# Shaping an antibody against Bud emergence protein 1

The target is Bud emergence protein 1, a cell polarity scaffold from budding yeasts (Saccharomycetales), possibly represented here by a single domain.

Target sequence: GPLGSLYAIVLYDFKAEKADELTTYVGENLFICAHHNCEWFIAKPIGRLGGPGLVPVGFVSIIDIATGYATGNDVIEDIKSVNLPTVQEWKSNIARYKASNISLGSVE

The site spans strands (including H36, E39, W40 and L54), loops (including E17, K18, D20 and N37) and helices (including V57, F59, I76 and K91).

The binder is an antibody Fv that starts as: VH: QVQLVQSGAEVKKPGASVKVSCKASGYNSRIASVQWVRQAPGQGLEWMGEITYLYGLTEYTENFKDRVTMTRDTSTSTVYMELSSLRSEDTAVYYCARLRFTMEGHLYLDVWGQGTLVTVSS VL: DIQMTQSPSSLSASVGDRVTITCGASENIDDDLNWYQQKPGKAPKLLIYGADNLEDGVPSRFSGSGSGTDFTLTISSLQPEDFATYYCQNDYGGIFTFGQGTKVEIK

Co-folded model of the target and the binder:
């Protein structure tokens, strides 16, 4: 089924320590694809090339797209409200998508 | 560079409690999920449980669930492990370790504290 | 819980030897297995995560392999600093268990 997503603004500069982390800067907008244990997000920057990569949940504010303001909720509530996938669920859906595309391309 | 610095060694009597602290320092330290692992003298490593930093969600093994409490103080980037009703077999070095996670879904302990020796003797 | 069994419990080896340590899981854990090195009086140090991924800063003489239930840590040419105890650890399903350890000693 369809998986939810969230929209966020960066509150604090985050410098990646590992290759799969996303360096990001205060004021940037991020598209949020998945979470791990409500502590990390998989995110993509909106205004530039980069990602996807890991960003700490505490470094961003979830934004209500309709209003442009912070949701004001605990992040757990926002995650549940859109059914944001876990990283494993997100990874599994990407793997199924790639396998499906490979099968279709092979058949032609 | 992330470091985990634990509180000092403790000597306790049977039946008492001990509370070990684990302070994170360095970039991004305030957001680390932390696991606790102990090692009795001459023995292997035994996982005790995990606390997530931001929301304080805990998971304990069956062996410890009735006696362990993990908490955190986000204002000081410190995690605590309290073990109650101490017995002589609880004599061990107690480690905290940062849980890391990859986009491929792997979980591992990449930074460890120096360890805290807790000795339980009558 | 998933039980992790390491083999051998200890071994003696010389500098330059190829050393192989195995870790068996009581049930399928995919590639959710990590390897740690511990020297006396020190905290464990991560070597390998996800069965075969070398942690940054770990020498390339260390390698891991396996999936499912059977895993291997290999040291291609043992160095003096490699005499230590090695632990495997599963992280499958969010429950973590360690193997009993393998002590690598000087022959």
């Amino acid at each position: 089924g369809p998986l939810g997503s969230l929209y966020a603004i960066v509150l604090y500069d985050f410098k990646a320590e590992k290759a799969d982390e996303l360096t990001t800067y205060v004021g940037e907008n991020l598209f949020i694809c998945a979470h791990h244990n409500c502590e990390w997000f998989i995110a993509k920057p909106i205004g530039r090339l980069g990602g996807p990569g890991l960003v700490p949940v505490g470094f961003v504010s979830i934004i209500d797209i309709a209003t442009g303001y912070a949701t004001g909720n605990d992040v757990i509530e926002d995650i549940k409200s859109v059914n944001l996938p876990t990283v494993q669920e997100w990874k599994s859906n990407i793997a199924r998508y790639k396998a499906s595309n490979i099968s279709l391309g092979s058949v032609e | 560079q992330v470091q985990l610095v634990q509180s000092g060694a403790e000597v306790k009597k049977p039946g008492a409690s001990v509370k070990v602290s684990c302070k994170a320092s360095g970039y991004n330290s305030r957001i680390a999920s932390v696991q606790w692992v102990r090692q009795a003298p001459g023995q292997g490593l035994e996982w005790m449980g995990e606390i997530t930093y931001l929301y304080g969600l805990t998971e304990y093994t069956e062996n410890f669930k009735d006696r362990v409490t993990m908490t955190r103080d986000t204002s000081t980037s410190t995690v605590y492990m309290e073990l109650s009703s101490l017995r002589s077999e609880d004599t061990a070095v107690y480690y905290c370790a940062r849980l890391r996670f990859t986009m491929e879904g792997h979980l591992y302990l990449d930074v460890w504290g120096q360890g805290t020796l807790v000795t339980v003797s009558s | 819980d998933i039980q992790m069994t390491q083999s051998p419990s200890s071994l003696s080896a010389s500098v330059g030897d190829r050393v192989t340590i195995t870790c068996g899981a009581s049930e399928n854990i995919d590639d959710d297995l990590n390897w740690y090195q511990q020297k006396p009086g020190k905290a464990p140090k991560l070597l390998i995560y996800g069965a075969d991924n070398l942690e940054d800063g770990v020498p390339s003489r260390f390698s891991g392999s396996g999936s499912g239930t059977d895993f291997t840590l290999t040291i291609s040419s043992l160095q003096p600093e490699d005499f230590a105890t090695y632990y495997c650890q599963n992280d499958y399903g969010g429950i973590f268990t360690f193997g009993q350890g393998t002590k690598v000693e000087i022959k």

Its heavy and light chain residues carry the prefixes H: and L: and are numbered sequentially along each chain. Unprefixed residues belong to the target. All structures and binding effects here are computed, not measured, and may be mistaken. Each round is compared with the parent sequence, the best design so far.

## 1. What do H:R30N, H:I31V and H:Y53F do together?

These mutations remove a charge and a methyl group from CDR-H1 and a hydroxyl from CDR-H2. The starting antibody has no reliable placement on the target, so the old residues' partners are unknown. The trio is expected to hurt binding. The variant's placement is also uncertain, leaving no contacts to explain why.

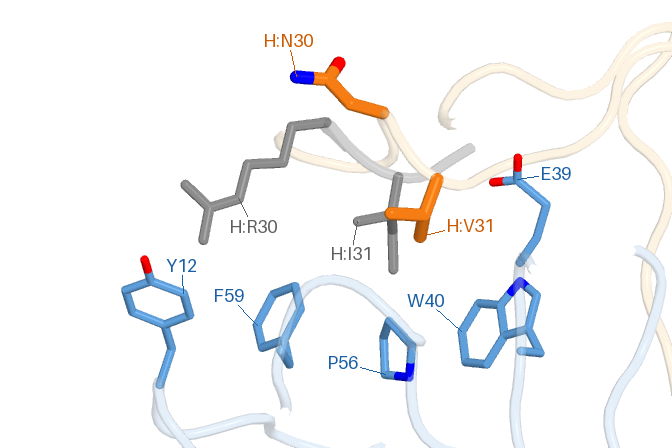
H:I31V and H:R30N, with old side chains gray, new ones orange, and target residues including W40, P56 and F59 blue. Throughout, dashed lines are the polar contacts of just the one model drawn; the text follows the consensus of the predictions, so the two can differ.

## 2. How do H:L54P, H:Y55N and H:R100L fare?

Proline constrains the CDR-H2 backbone, asparagine replaces the neighboring ring, and CDR-H3 loses a positive charge. None of the old residues has a known partner. The calculation disfavors the set, and with the binding mode still unresolved, no single mutation can be blamed.

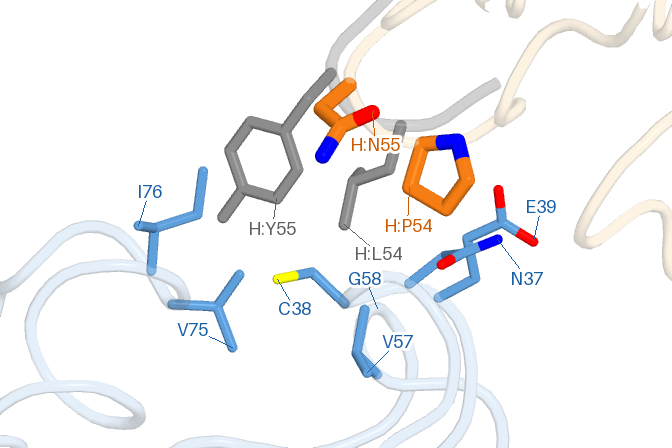
H:Y55N and H:L54P with target residues including E39, V57 and I76.

## 3. What happens with H:F101W, H:G105L and H:D110S?

Within the still unplaced CDR-H3, a ring grows, a flexible glycine gains a side chain and an acid becomes neutral. The combination is predicted to destabilize the complex. No dependable new contacts appear, so the cause remains open.

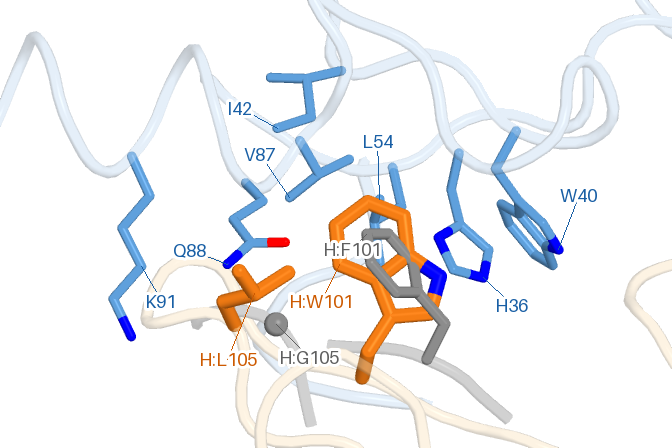
H:F101W and H:G105L with target residues including H36, W40 and V87.

## 4. What is the effect of H:N28Y, H:I31V and H:T52A?

CDR-H1 trades a small amide for a ring and shortens an isoleucine, while CDR-H2 loses a hydroxyl. What the old side chains touch is unknown. This variant is disfavored by the calculation and remains poorly located. H:I31V has now appeared in two unfavorable sets, but never alone.

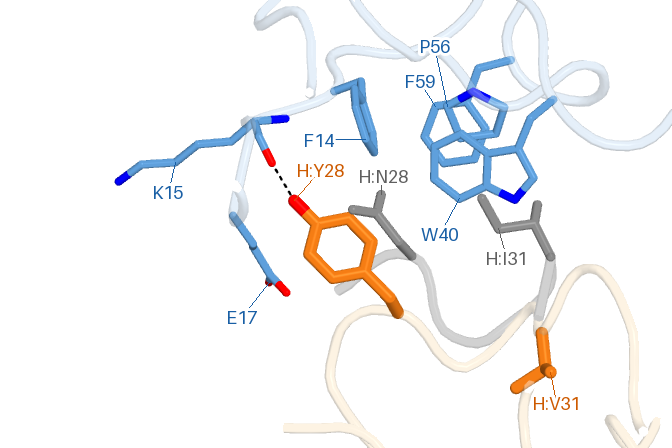
H:N28Y and H:I31V with target residues including F14, K15 and P56.

## 5. How does CDR-H3 take to H:R100W and H:T102Y?

Two aromatic rings replace a charged and a small polar side chain, neither with established contacts. The pair is expected to hurt. Large rings can bury considerable surface, but these bring no trustworthy docking arrangement.

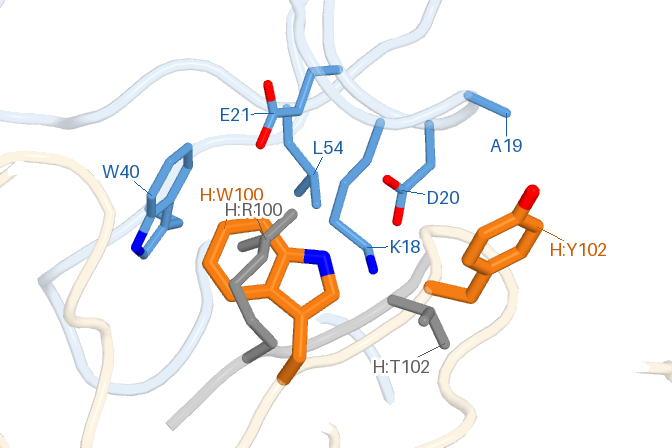
H:R100W and H:T102Y with target residues including D20, E21 and W40.

## 6. What does H:Y53L do alone?

A CDR-H2 tyrosine with no assignable partner becomes a smaller, nonaromatic leucine. The mutation is predicted to destabilize the complex. Tyrosine thus appears preferable to leucine here, though neither model is certain enough to show why.

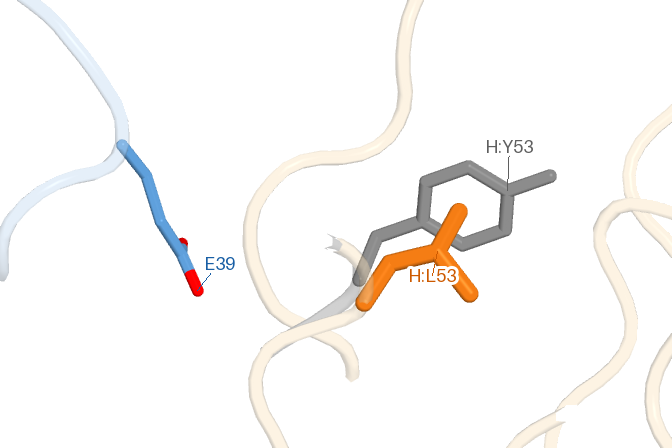
H:Y53L with target residue E39.

## 7. What follows from H:Y27R, H:N28M and H:Y55F?

CDR-H1 gains a positive charge and a flexible nonpolar side chain, and CDR-H2 loses a hydroxyl. Again the original contacts are undefined. The calculation disfavors these mutations, and the variant's unsettled position offers no explanation.

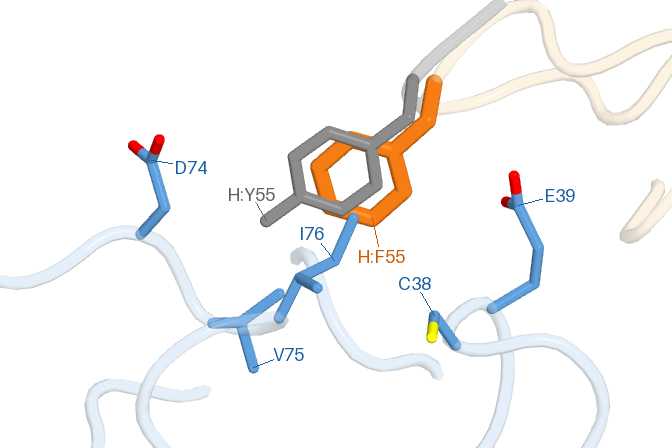
H:Y55F with target residues including D74, V75 and I76.

## 8. How do H:I31M, H:T52H and H:M103N combine?

Each heavy chain loop changes at a position with unknown partners: CDR-H1 loses a branch, CDR-H2 gains a ring and CDR-H3 becomes more polar. Together the mutations are expected to hurt binding. No credible interface emerges to separate their effects.

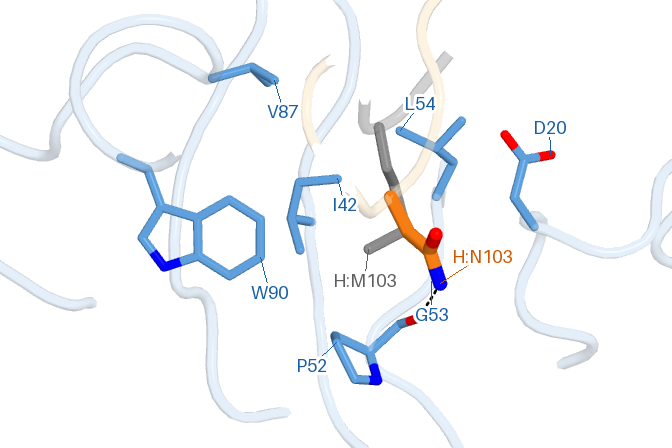
H:M103N with target residues including D20, I42 and L54.

## 9. What about H:I31T with H:T52Y?

A nonpolar CDR-H1 residue turns polar and a small CDR-H2 residue turns bulky. Neither original can be placed against the target. Destabilization of the complex is predicted, and the new contacts are too uncertain to interpret.

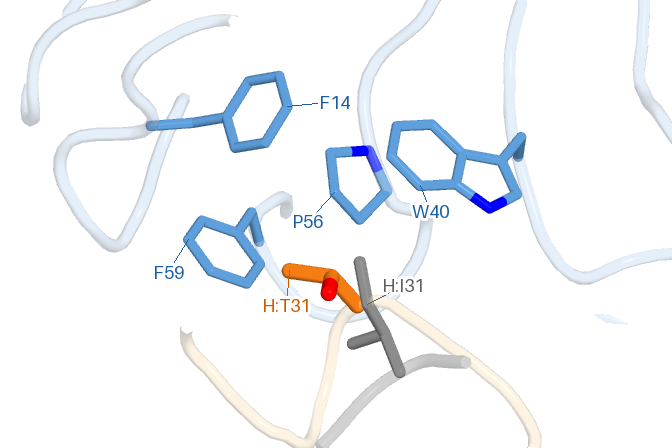
H:I31T with target residues including W40, P56 and F59.

## 10. What comes of H:Y55H and H:F101G?

One ring shrinks in CDR-H2 and another disappears from CDR-H3, both without known partners. The pair is disfavored by the calculation. Lost nonpolar surface or a looser loop might contribute, but there is no reliable structure to check this against.

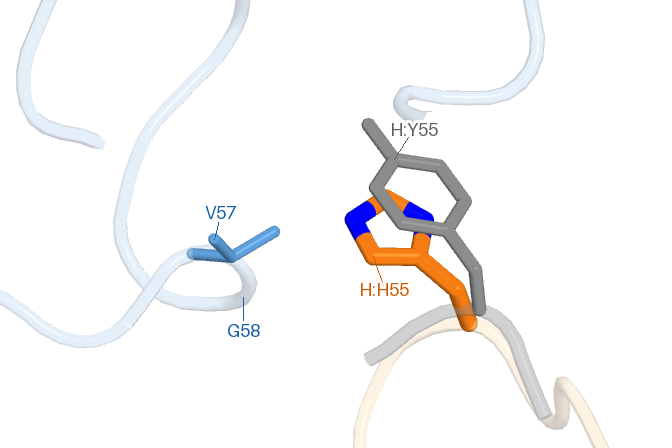
H:Y55H with target residues V57 and G58, the old binder overlaid on the new pose.

## 11. How do H:I31L and H:Y108H compare with the parent?

A branch moves in CDR-H1 and a smaller ring enters CDR-H3, at positions whose contacts are undetermined. Predicted binding is essentially unchanged, so the starting antibody remains the parent sequence. Neither new residue keeps consistent contact with the target, which may explain the indifference.

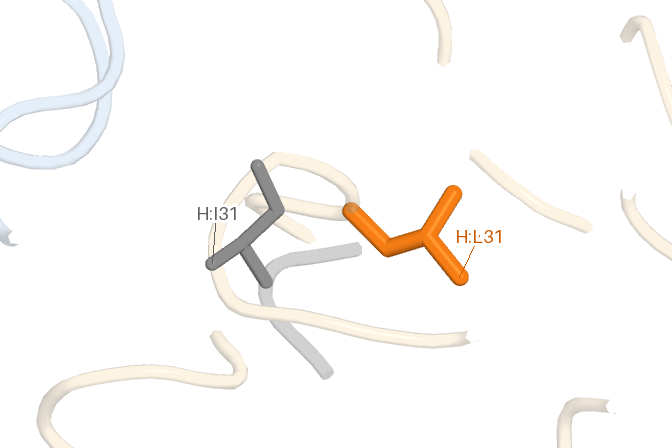
H:I31L, with the old binder overlaid on the new pose and no target residue near enough to draw.

## 12. What does H:L99Q do at the base of CDR-H3?

A polar glutamine replaces a leucine with no established target contact. This mutation is expected to help, and it enters the parent sequence.

The glutamine only grazes H36, which hardly accounts for the gain. It may act indirectly on the shape of the loop. The antibody now has a placement from which contacts can be read.

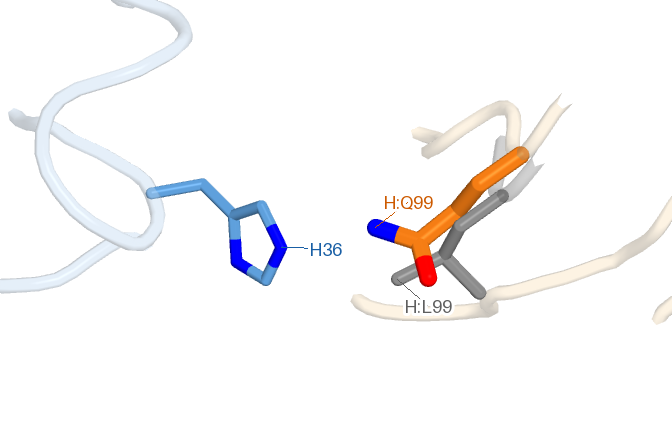
H:L99Q with target residue H36.

## 13. What do H:R30N and H:F101L do to this parent?

In CDR-H1, H:R30 brushes Y12 and F59. In CDR-H3, H:F101 rests against H36, L54 and V87. The two mutations are predicted to stabilize the complex greatly, and both are carried forward.

H:N30 keeps only a light touch on F59. H:L101 retains H36 and L54 but exchanges V87 for W40. Elsewhere, H:T52 gains packing against N37 and H:E104 against K91. H:N28 loses its contact with F14 and its hydrogen bond to the K15 backbone, and H:L54 leaves G58.

Leucine may fit beside W40 better than a rigid ring while preserving nonpolar surface. That would be consistent with the earlier unfavorable sets containing bulky tryptophan or tiny glycine here. Still, neither mutation is tested alone, and H:R30N also belongs to the disfavored set of round 1.

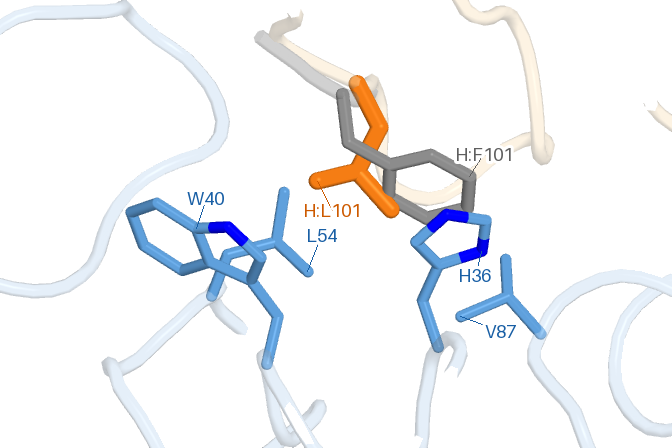
H:F101L with target residues H36, W40, L54 and V87.

## 14. How does the interface respond to H:I31A, H:L54Y and H:M103L?

H:I31 in CDR-H1 has no persistent target contact. H:L54 in CDR-H2 lies against V57 and hydrogen bonds to E39 through its backbone. H:M103 in CDR-H3 makes a backbone hydrogen bond to D20 and packs against D20, I42, P52, G53 and L54. The calculation favors the trio, which joins the parent sequence.

H:A31 now meets P56. H:Y54 keeps the backbone bond and spreads across E39, P56, V57 and G58. H:L103 preserves methionine's contacts except P52. Meanwhile H:Y55 loses its packing on C38 and its backbone bond to E39, and H:E104 stops packing against K91.

Plausibly, the small alanine lets CDR-H1 approach P56 while tyrosine covers more of the adjacent helix, but the credit cannot be divided among the three.

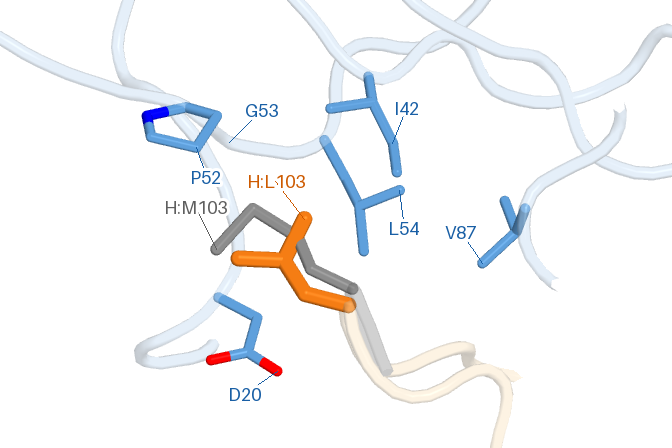
H:M103L with target residues including D20, I42, G53 and L54.

## 15. What changes with H:T52I and L:Y92F?

H:T52 in CDR-H2 sits against N37 and E39, whereas L:Y92 in CDR-L3 has no lasting target contact. Both mutations remove a hydroxyl. They are expected to hurt, and the parent sequence stays.

H:I52 keeps E39 but loses N37, and L:F92 still has no regular partner. H:Y53 and H:Y54 lose their backbone bonds to E39, and H:Y54 no longer packs against it. New contacts, from H:N28 to F59 and from H:Y55 to C38 (including a hydrogen bond), apparently do not compensate.

The larger, nonpolar isoleucine probably disturbs the loop's fit around E39, although a light chain contribution cannot be excluded.

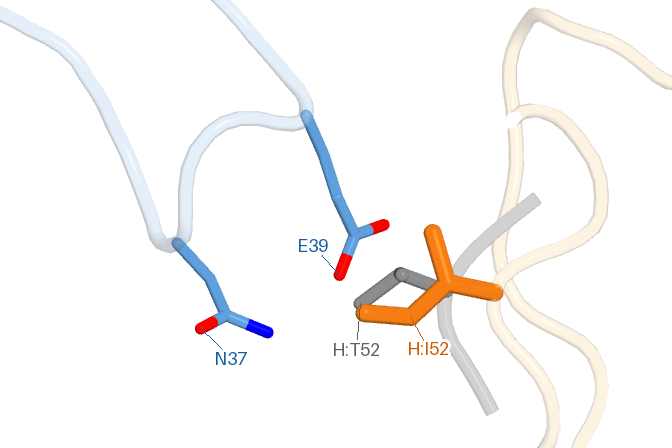
H:T52I with target residues N37 and E39.

## What does this target want from a binder?

The best design comes from round 14 and carries H:R30N, H:I31A, H:L54Y, H:L99Q, H:F101L and H:M103L. The calculation strongly favors it over the start and models its interface with confidence.

Its sequence is: VH: QVQLVQSGAEVKKPGASVKVSCKASGYNSNAASVQWVRQAPGQGLEWMGEITYYYGLTEYTENFKDRVTMTRDTSTSTVYMELSSLRSEDTAVYYCARQRLTLEGHLYLDVWGQGTLVTVSS VL: DIQMTQSPSSLSASVGDRVTITCGASENIDDDLNWYQQKPGKAPKLLIYGADNLEDGVPSRFSGSGSGTDFTLTISSLQPEDFATYYCQNDYGGIFTFGQGTKVEIK

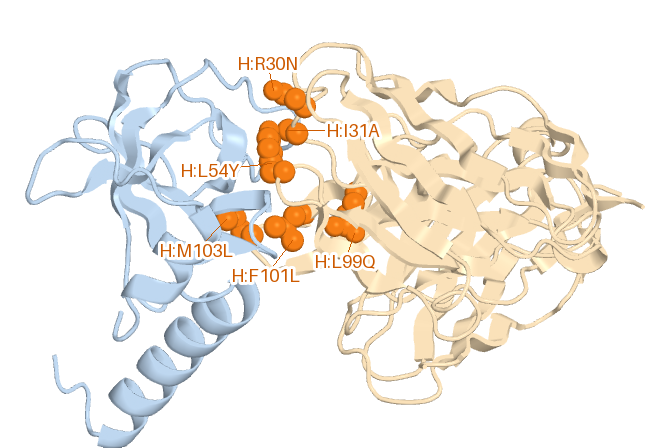
The final complex, with the target pale blue, the binder pale orange and side chains that differ from the start as orange spheres.

The predictions favor an interface carried by the heavy chain, with medium-sized nonpolar side chains over the target's strands. H:L101 meets H36, W40 and L54, H:L103 meets I42, G53 and L54, and H:L107 meets H36. Glutamine is preferred to leucine at H:99, perhaps indirectly.

Around E39, the modelled fit uses small polar residues and backbone hydrogen bonds, with H:S33, H:T52, H:Y53 and H:Y54 all engaging it. Tyrosines cover the nearby helical surface, H:Y54 over P56 to G58 and H:Y55 over D74 to I76. Compact H:N30 and H:A31 sit against F59 and P56.

The charged loop is met by complementary charges. H:R98 pairs with E17, H:R100 with E17 and E21, and both H:D110 and L:E55 with K18, although H:R98 also lies near the like-charged K18. H:N28 again touches F14 and hydrogen bonds to the K15 backbone, as well as to E17.

The predictions argue against leucine at H:53. More tentatively, since these mutations come only in combinations, they discourage replacing H:T52 or H:Y55, removing the charge at H:R100 or H:D110, and putting a very large or very small residue at H:101.